The target is the XRE-family HTH domain of a DNA-binding transcriptional regulator from Sphingobacterium.

Target sequence: MAQSQYRDQEYLVKLGNHIKAIREKKGLSQEDLAELCDVDTRQIGRIERAETNSTISILKKIADKLNINISQLLDF

Starting antibody Fv, with its heavy chain (HC) and light chain (LC) each numbered sequentially: VH: QVQLVQSGAEVKKPGASVKVSCKASGYDFTDKIIHWVRQAPGQGLEWMGYIAIEFNFTKYNEKFKGKATMTSDTSASTAYMELSSLRSDDTAVYYCARIPGKDTSGEDYWGQGTTVTVSS VL: DIVMTQSPSTLSASVGDRVTITCKASQSIGRSLAWYQQKPGKAPKLLISDASTLESGVPSRFSGSGSGTEFTLTISSLQPDDFATYFCQQYYKTPRTFGQGTKLEIK

Here is the predicted structure of the unmutated complex.
Amino acid sequence: MAQSQYRDQEYLVKLGNHIKAIREKKGLSQEDLAELCDVDTRQIGRIERAETNSTISILKKIADKLNINISQLLDF
Amino acid sequence: QVQLVQSGAEVKKPGASVKVSCKASGYDFTDKIIHWVRQAPGQGLEWMGYIAIEFNFTKYNEKFKGKATMTSDTSASTAYMELSSLRSDDTAVYYCARIPGKDTSGEDYWGQGTTVTVSS
Amino acid sequence: DIVMTQSPSTLSASVGDRVTITCKASQSIGRSLAWYQQKPGKAPKLLISDASTLESGVPSRFSGSGSGTEFTLTISSLQPDDFATYFCQQYYKTPRTFGQGTKLEIK
């Protein structure tokens, strides 16, 4: 049984840009962050380009691996 | 004021190893990435890789995997690069540096360079 | 690896001249391009980041332009202190790569 998930594309674009900004300020490539998070590099790319409706769990992992609070990840 | 101070010149025989140190001061050592760059005599610059001290994470230029090992000691605010199985073509000046990334404008801090000479 | 090709390899010029150094990337690097100056026996010094952003303390006679695959460093009126070797560096993709250098000599 397929489900449609609510998706706020404008919010996802802002989130993806903010994640990219934090990552780049820390000097990490998408490949670096993917390695830290134990995920595929393409997944980091899709999140940053707002091509996925990211779960709170993956955002928490990204925040943890970037050594920031998830509130900082969402402060845009 | 930010400073990166490197260990002194080294003369080595082929097959030996060398460990170059880079002592940082004037900033929180864990907050920044340290790059390593080499320059062979009369040649251009070659990026070797970096260590992201905050994350205990290294990225190597594939050319130097197995040759170079980058580490740090946060209690001493010092980054290290060890070169193994030295050959004459490892003769170069080796720099540690903070250099710009996509969002790190104003990063321009270089050690004075460490000359490593490998000769029989 | 992204190959960075500088031209010319050597440039002879006089004080007061306008000089232009070109750097070409083997693939698009957007604006992730830095220009460095290096004098003999010294570490490189950053002049320009992000293709065109002049670094603090660098004289305004230096300027950078370009995006994608072609980039230019311009010195509008050459001064005695400007005789050095210049390198471009891309930081778009690992491994970071430098151009082979342009030696700027007094004519």

However plausible they look, all structures and binding outcomes here are computed, not measured.

## Trial 1: HC F57L

Problem: Is the HC F57L variant predicted to be a stronger binder?

Solution: Yes, stronger, and it becomes the incumbent, the best design so far. In CDR-H2, HC Phe57 rests against the target's helical residues Asp32, Glu35 and Leu36. Leucine keeps the Asp32 and Glu35 contacts, while nearby HC Phe55 loses touch with target Asn67. The smaller side chain may fit the helix more comfortably, but no new contact explains the gain.

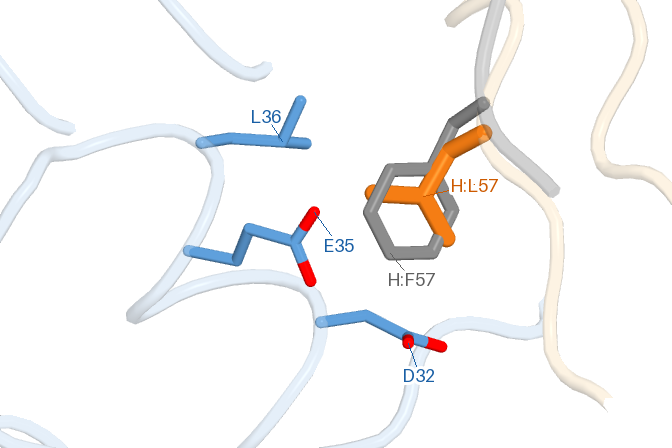
HC F57L, with the old side chain in gray, the new one in orange, and target Asp32, Glu35 and Leu36 in blue. Throughout, dashed lines are the polar contacts of just the one model drawn; some don't hold up in repeat predictions, and the text doesn't count them.

## Trial 2: HC Y50L

Problem: If I introduce HC Y50L, does predicted binding go down?

Solution: Yes, it drops sharply, and the incumbent stays. HC Tyr50, in CDR-H2, lies against target Asp32 and hydrogen-bonds to it. With leucine, the binder cannot be placed reliably on the target. Leucine has neither the ring nor the hydroxyl, so the lost bond to the carboxylate is a likely cause.

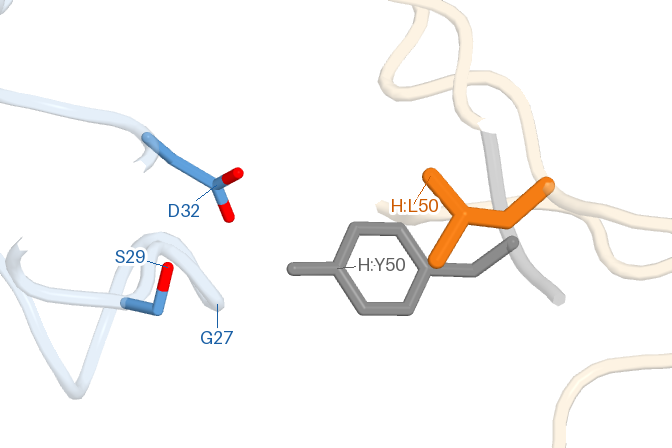
HC Y50L with target Gly27, Ser29 and Asp32.

## Trial 3: HC F55M

Problem: Determine whether predicted binding rises after HC F55M.

Solution: No, it falls steeply, so the swap is discarded. HC Phe55, in CDR-H2, nestles among target Lys26, Leu28, Leu36 and Leu66, a largely hydrophobic patch. The methionine variant yields no trustworthy bound structure. Methionine is also hydrophobic, which suggests that the patch needs the breadth and rigidity of a ring.

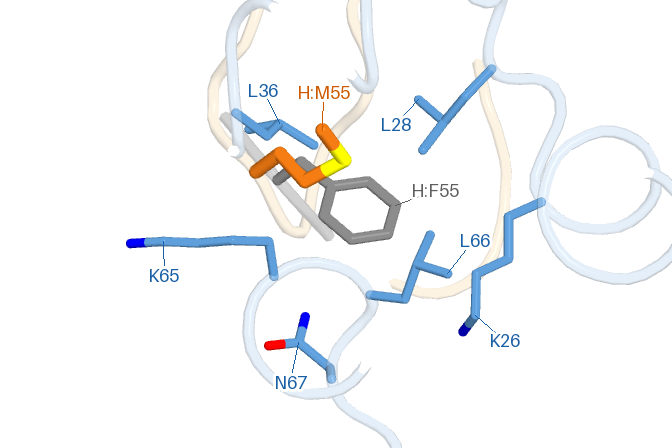
HC F55M laid onto the earlier design's pose, with target residues including Lys26, Leu28, Leu36 and Leu66.

## Trial 4: HC T104P

Problem: Would HC T104P be expected to bind any differently from the incumbent?

Solution: Yes, more weakly, and threonine stays. HC Thr104, in CDR-H3, only grazes target Glu24 and Lys25. Proline makes no lasting contact, and the salt bridge from HC Lys59 to target Glu31 disappears. Proline restricts the backbone and may reshape the loop unfavorably.

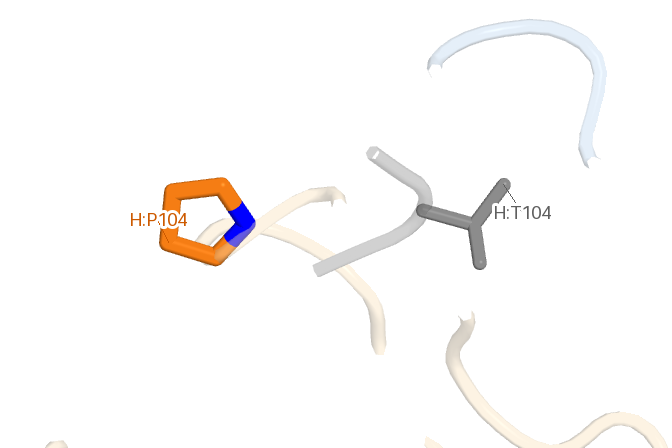
HC T104P, with the old binder laid onto the new pose and no target residue near enough to draw.

## Trial 5: HC F55L

Problem: Is the HC F55L variant a stronger binder in the predictions?

Solution: No, it is far weaker, and the incumbent stands. HC Phe55's contacts with target Lys26, Leu28, Leu36 and Leu66 give way to an uncertain binding arrangement. Both flexible methionine and branched leucine fall short, so aromatic size and shape probably matter beyond hydrophobicity alone.

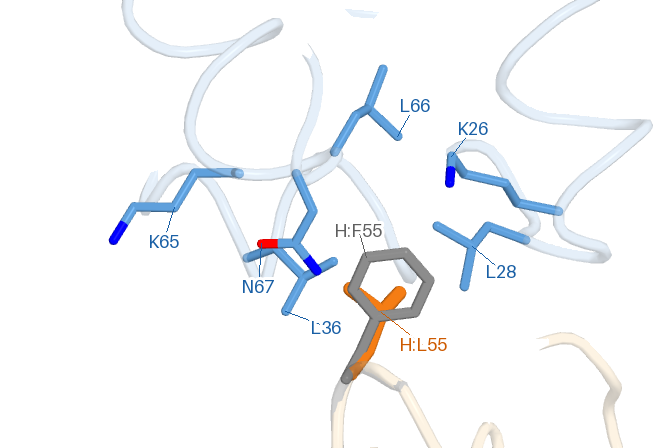
HC F55L overlaid on the earlier design's pose, with target residues including Lys26, Leu28, Leu36 and Leu66.

## Trial 6: HC D103G

Problem: If I introduce HC D103G, does computed binding go down?

Solution: No, it goes up, and the swap joins F57L in the incumbent. HC Asp103, in CDR-H3, sits against target Glu24, bringing acidic residues together. Glycine merely brushes target Glu24 and Lys25. Removing the carboxylate may relieve repulsion, and the freer backbone may also help the loop settle.

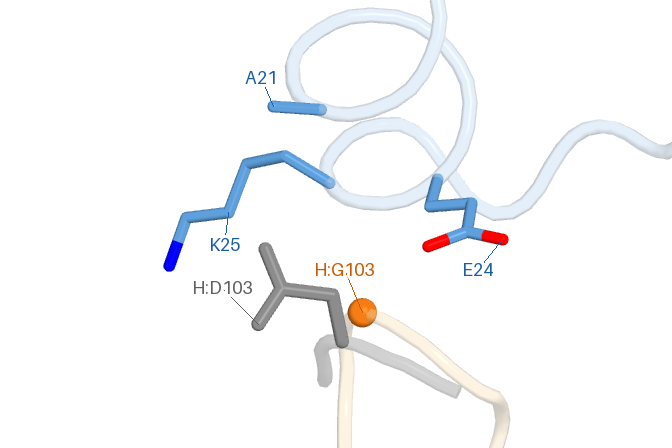
HC D103G with target Ala21, Glu24 and Lys25.

## Trial 7: HC Y50M

Problem: Determine whether modelled binding rises after HC Y50M.

Solution: No, it falls a long way, so tyrosine remains. Methionine cannot donate the hydrogen bond that HC Tyr50 makes to target Asp32, and no dependable complex emerges. As with leucine, a nonpolar side chain seems a poor partner for this acidic spot.

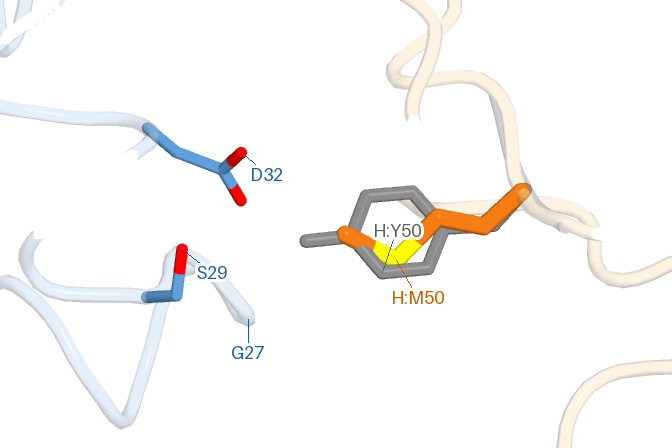
HC Y50M laid onto the earlier design's pose, with target Gly27, Ser29 and Asp32.

## Trial 8: LC T94Y

Problem: Would LC T94Y leave predicted binding any different from the incumbent's?

Solution: Yes, weaker, and the swap is dropped. LC Thr94, in CDR-L3, has no consistent contact with the target. Tyrosine reaches Ser29 in a target loop, but HC Leu57 loses the contact it has with target Leu36 in the incumbent, and HC Lys59 loses its bridge to target Glu31. The bulky ring may gain its contact by nudging the HC out of position.

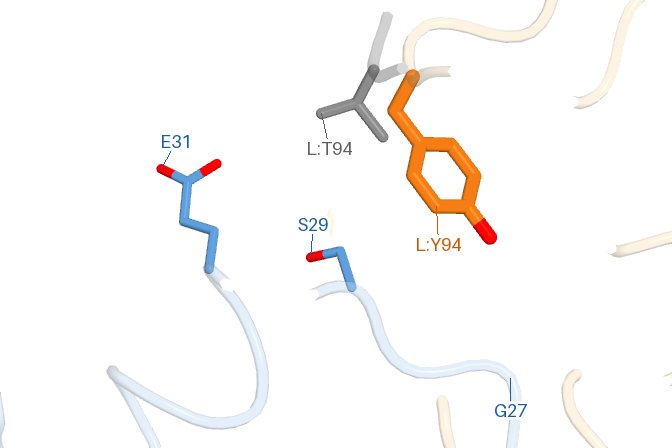
LC T94Y with target Gly27, Ser29 and Glu31.

## Trial 9: HC L57R

Problem: Is the HC L57R variant expected to be a stronger binder?

Solution: No, it is much weaker, and leucine stays. In the incumbent, HC Leu57 lies along target Asp32, Glu35 and Leu36. Arginine might seem suited to those acids, yet the variant finds no convincing placement. Its length and charge may be hard to accommodate beside target Leu36.

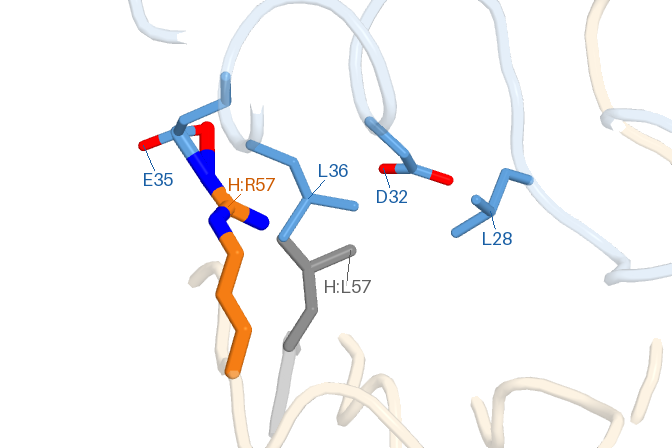
HC L57R with target Leu28, Asp32, Glu35 and Leu36.

## Trial 10: HC K59V

Problem: If I introduce HC K59V, does predicted binding go down?

Solution: No, it holds about steady, and the incumbent is kept. HC Lys59, in CDR-H2, forms salt bridges with target Glu31, Asp32 and Glu35. Valine only skims Asp32, and HC Leu57 slips off target Leu36. The bridges apparently add little net benefit, perhaps because pairing charges means stripping water from them. Losing the Glu31 bridge is therefore unlikely to explain trials 4 and 8 by itself.

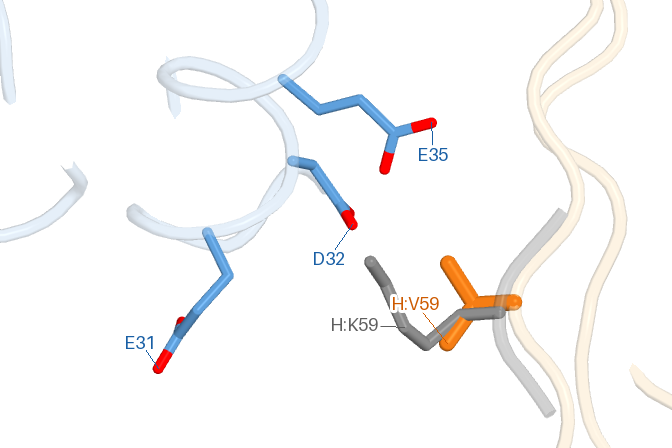
HC K59V with target Glu31, Asp32 and Glu35.

## Trial 11: HC I33N/K102P/T104I

Problem: Determine whether computed binding rises after HC I33N/K102P/T104I.

Solution: Yes, it rises greatly, and all three swaps enter the incumbent. In CDR-H1, HC Ile33 touches Gly27 in a target loop. Asparagine keeps that contact and adds a hydrogen bond to the glycine's backbone. In CDR-H3, HC Pro102 rests on target Glu24 as lysine did, while HC Ile104 extends threonine's light contact with target Glu24 and Lys25 to Gly27. The new bond and a stiffer loop could both help, but no swap is tested alone, so none can take the credit.

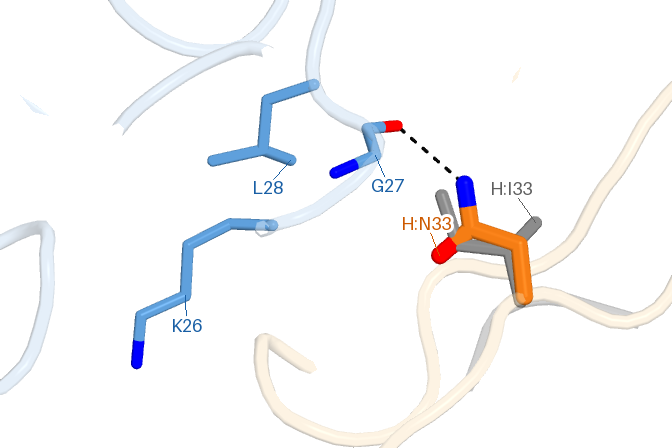
HC I33N with target Lys26, Gly27 and Leu28.

## Trial 12: HC Y50R/P102R/I104Y

Problem: Would HC Y50R/P102R/I104Y be predicted to bind any differently from the incumbent?

Solution: Yes, more weakly, so none of these swaps is kept. HC Arg50 replaces the hydrogen bond to target Asp32 with a salt bridge. HC Arg102 pairs with target Glu24, where proline simply rested, but also approaches the positive charge of target Lys20. HC Tyr104 presses more fully on target Lys25 and Gly27, while HC Asn33 loses its packing against Gly27. Repulsion or lost loop rigidity may outweigh the new contacts, though this trial cannot separate the effects.

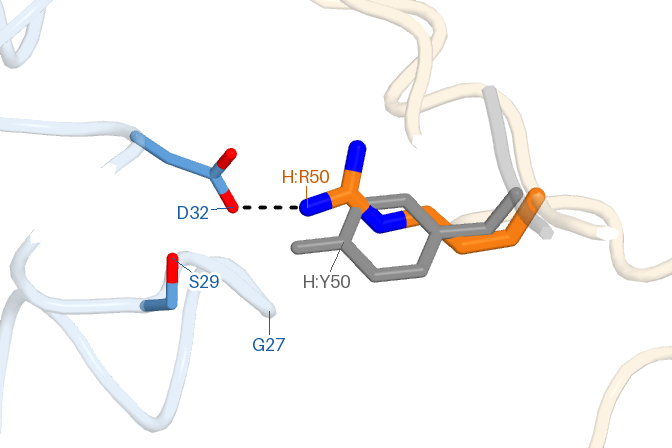
HC Y50R with target Gly27, Ser29 and Asp32.

## Trial 13: HC P102R

Problem: Is the variant with HC P102R alone modelled as a stronger binder?

Solution: No, it is far weaker, and proline stays. HC Pro102 leans on target Glu24, whereas the arginine variant has no reliable bound position. Added flexibility or repulsion from target Lys20 could be responsible. The loss is larger than in trial 12, hinting that the companion swaps there partly compensate.

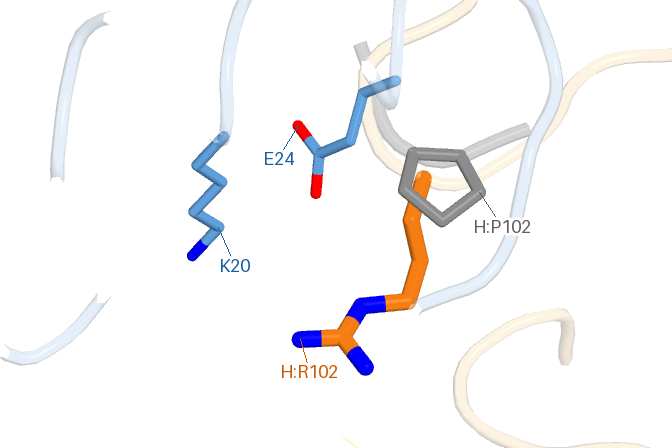
HC P102R overlaid on the earlier design's pose, with target Lys20 and Glu24.

## Trial 14: HC E54I

Problem: If I introduce HC E54I, does expected binding go down?

Solution: Yes, it drops heavily, and the incumbent holds. HC Glu54, in CDR-H2, makes a salt bridge with target Lys26 and a hydrogen bond to target Asn67. Isoleucine's side chain can make neither, and the modelled complex becomes uncertain. Unlike the bridges of HC Lys59, these polar contacts appear important.

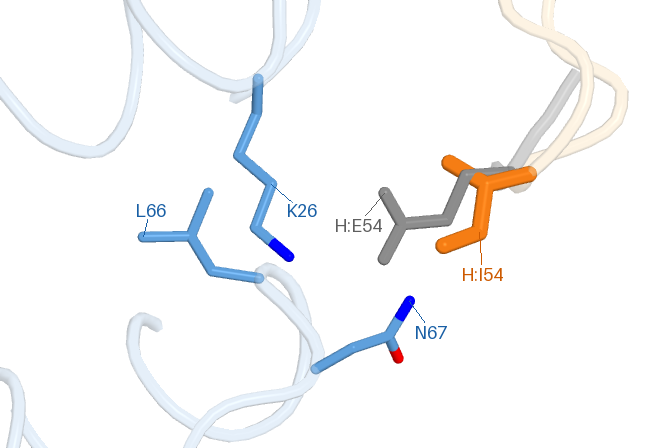
HC E54I laid onto the earlier design's pose, with target Lys26, Leu66 and Asn67.

## Trial 15: HC L57I

Problem: Determine whether predicted binding rises after HC L57I.

Solution: No, it falls sharply, and leucine is retained. HC Leu57 now fits against target Asp32 and Leu36, but the isoleucine variant cannot be positioned with confidence. The side chains are isomers, so shape is the likely issue: isoleucine branches closer to the backbone than leucine or phenylalanine and may crowd the loop.

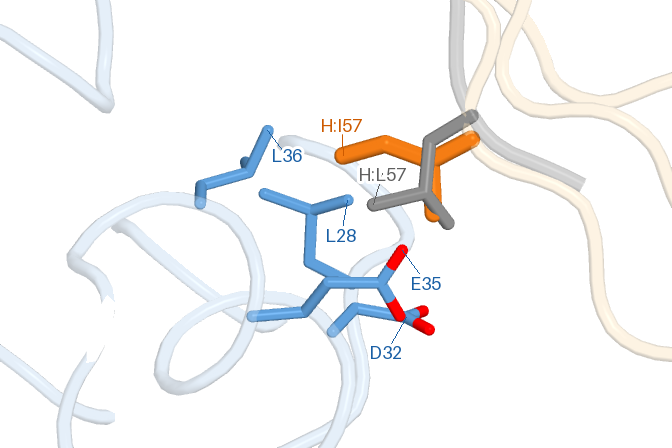
HC L57I overlaid on the earlier design's pose, with target Leu28, Asp32, Glu35 and Leu36.

## What the predictions favor

The best design comes from trial 11. It carries HC I33N/F57L/K102P/D103G/T104I with an unchanged LC, and is predicted to bind far better than the start, through a confidently modelled interface.

Final sequence: VH: QVQLVQSGAEVKKPGASVKVSCKASGYDFTDKNIHWVRQAPGQGLEWMGYIAIEFNLTKYNEKFKGKATMTSDTSASTAYMELSSLRSDDTAVYYCARIPGPGISGEDYWGQGTTVTVSS VL: DIVMTQSPSTLSASVGDRVTITCKASQSIGRSLAWYQQKPGKAPKLLISDASTLESGVPSRFSGSGSGTEFTLTISSLQPDDFATYFCQQYYKTPRTFGQGTKLEIK

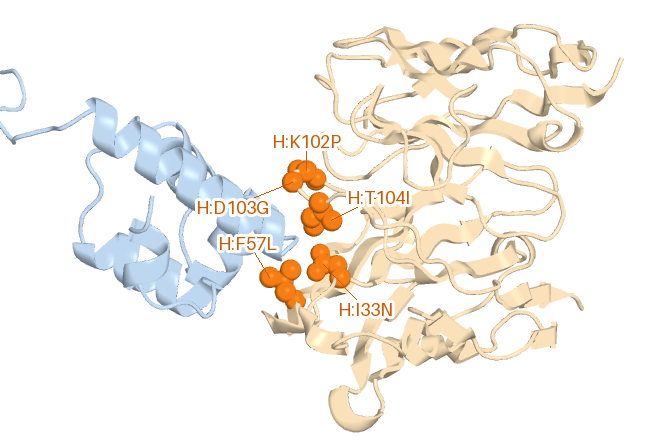
The final complex, with the target in pale blue, the binder in pale orange and side chains that differ from the start as orange spheres.

The predictions favor an interface carried by CDR-H2. It uses the hydrogen-bonding ring of HC Tyr50 at target Asp32, acidic HC Glu54 at target Lys26 and Asn67, aromatic HC Phe55 in the patch around target Leu28, Leu36 and Leu66, and HC Leu57 against the helix bearing target Asp32 and Leu36. HC position 59 is more forgiving, accepting valine in place of lysine.

Near target Glu24, they favor glycine over aspartate at HC 103. They also favor, as a set, HC Asn33 bonding to the backbone of target Gly27, rigid HC Pro102 and hydrophobic HC Ile104.

They argue against aliphatic replacements at HC 50, 54 and 55, arginine or isoleucine at HC 57, arginine at HC 102, proline at HC 104 and tyrosine at LC 94. Side-chain shape and well-placed polar bonds appear to serve this target better than additional salt bridges.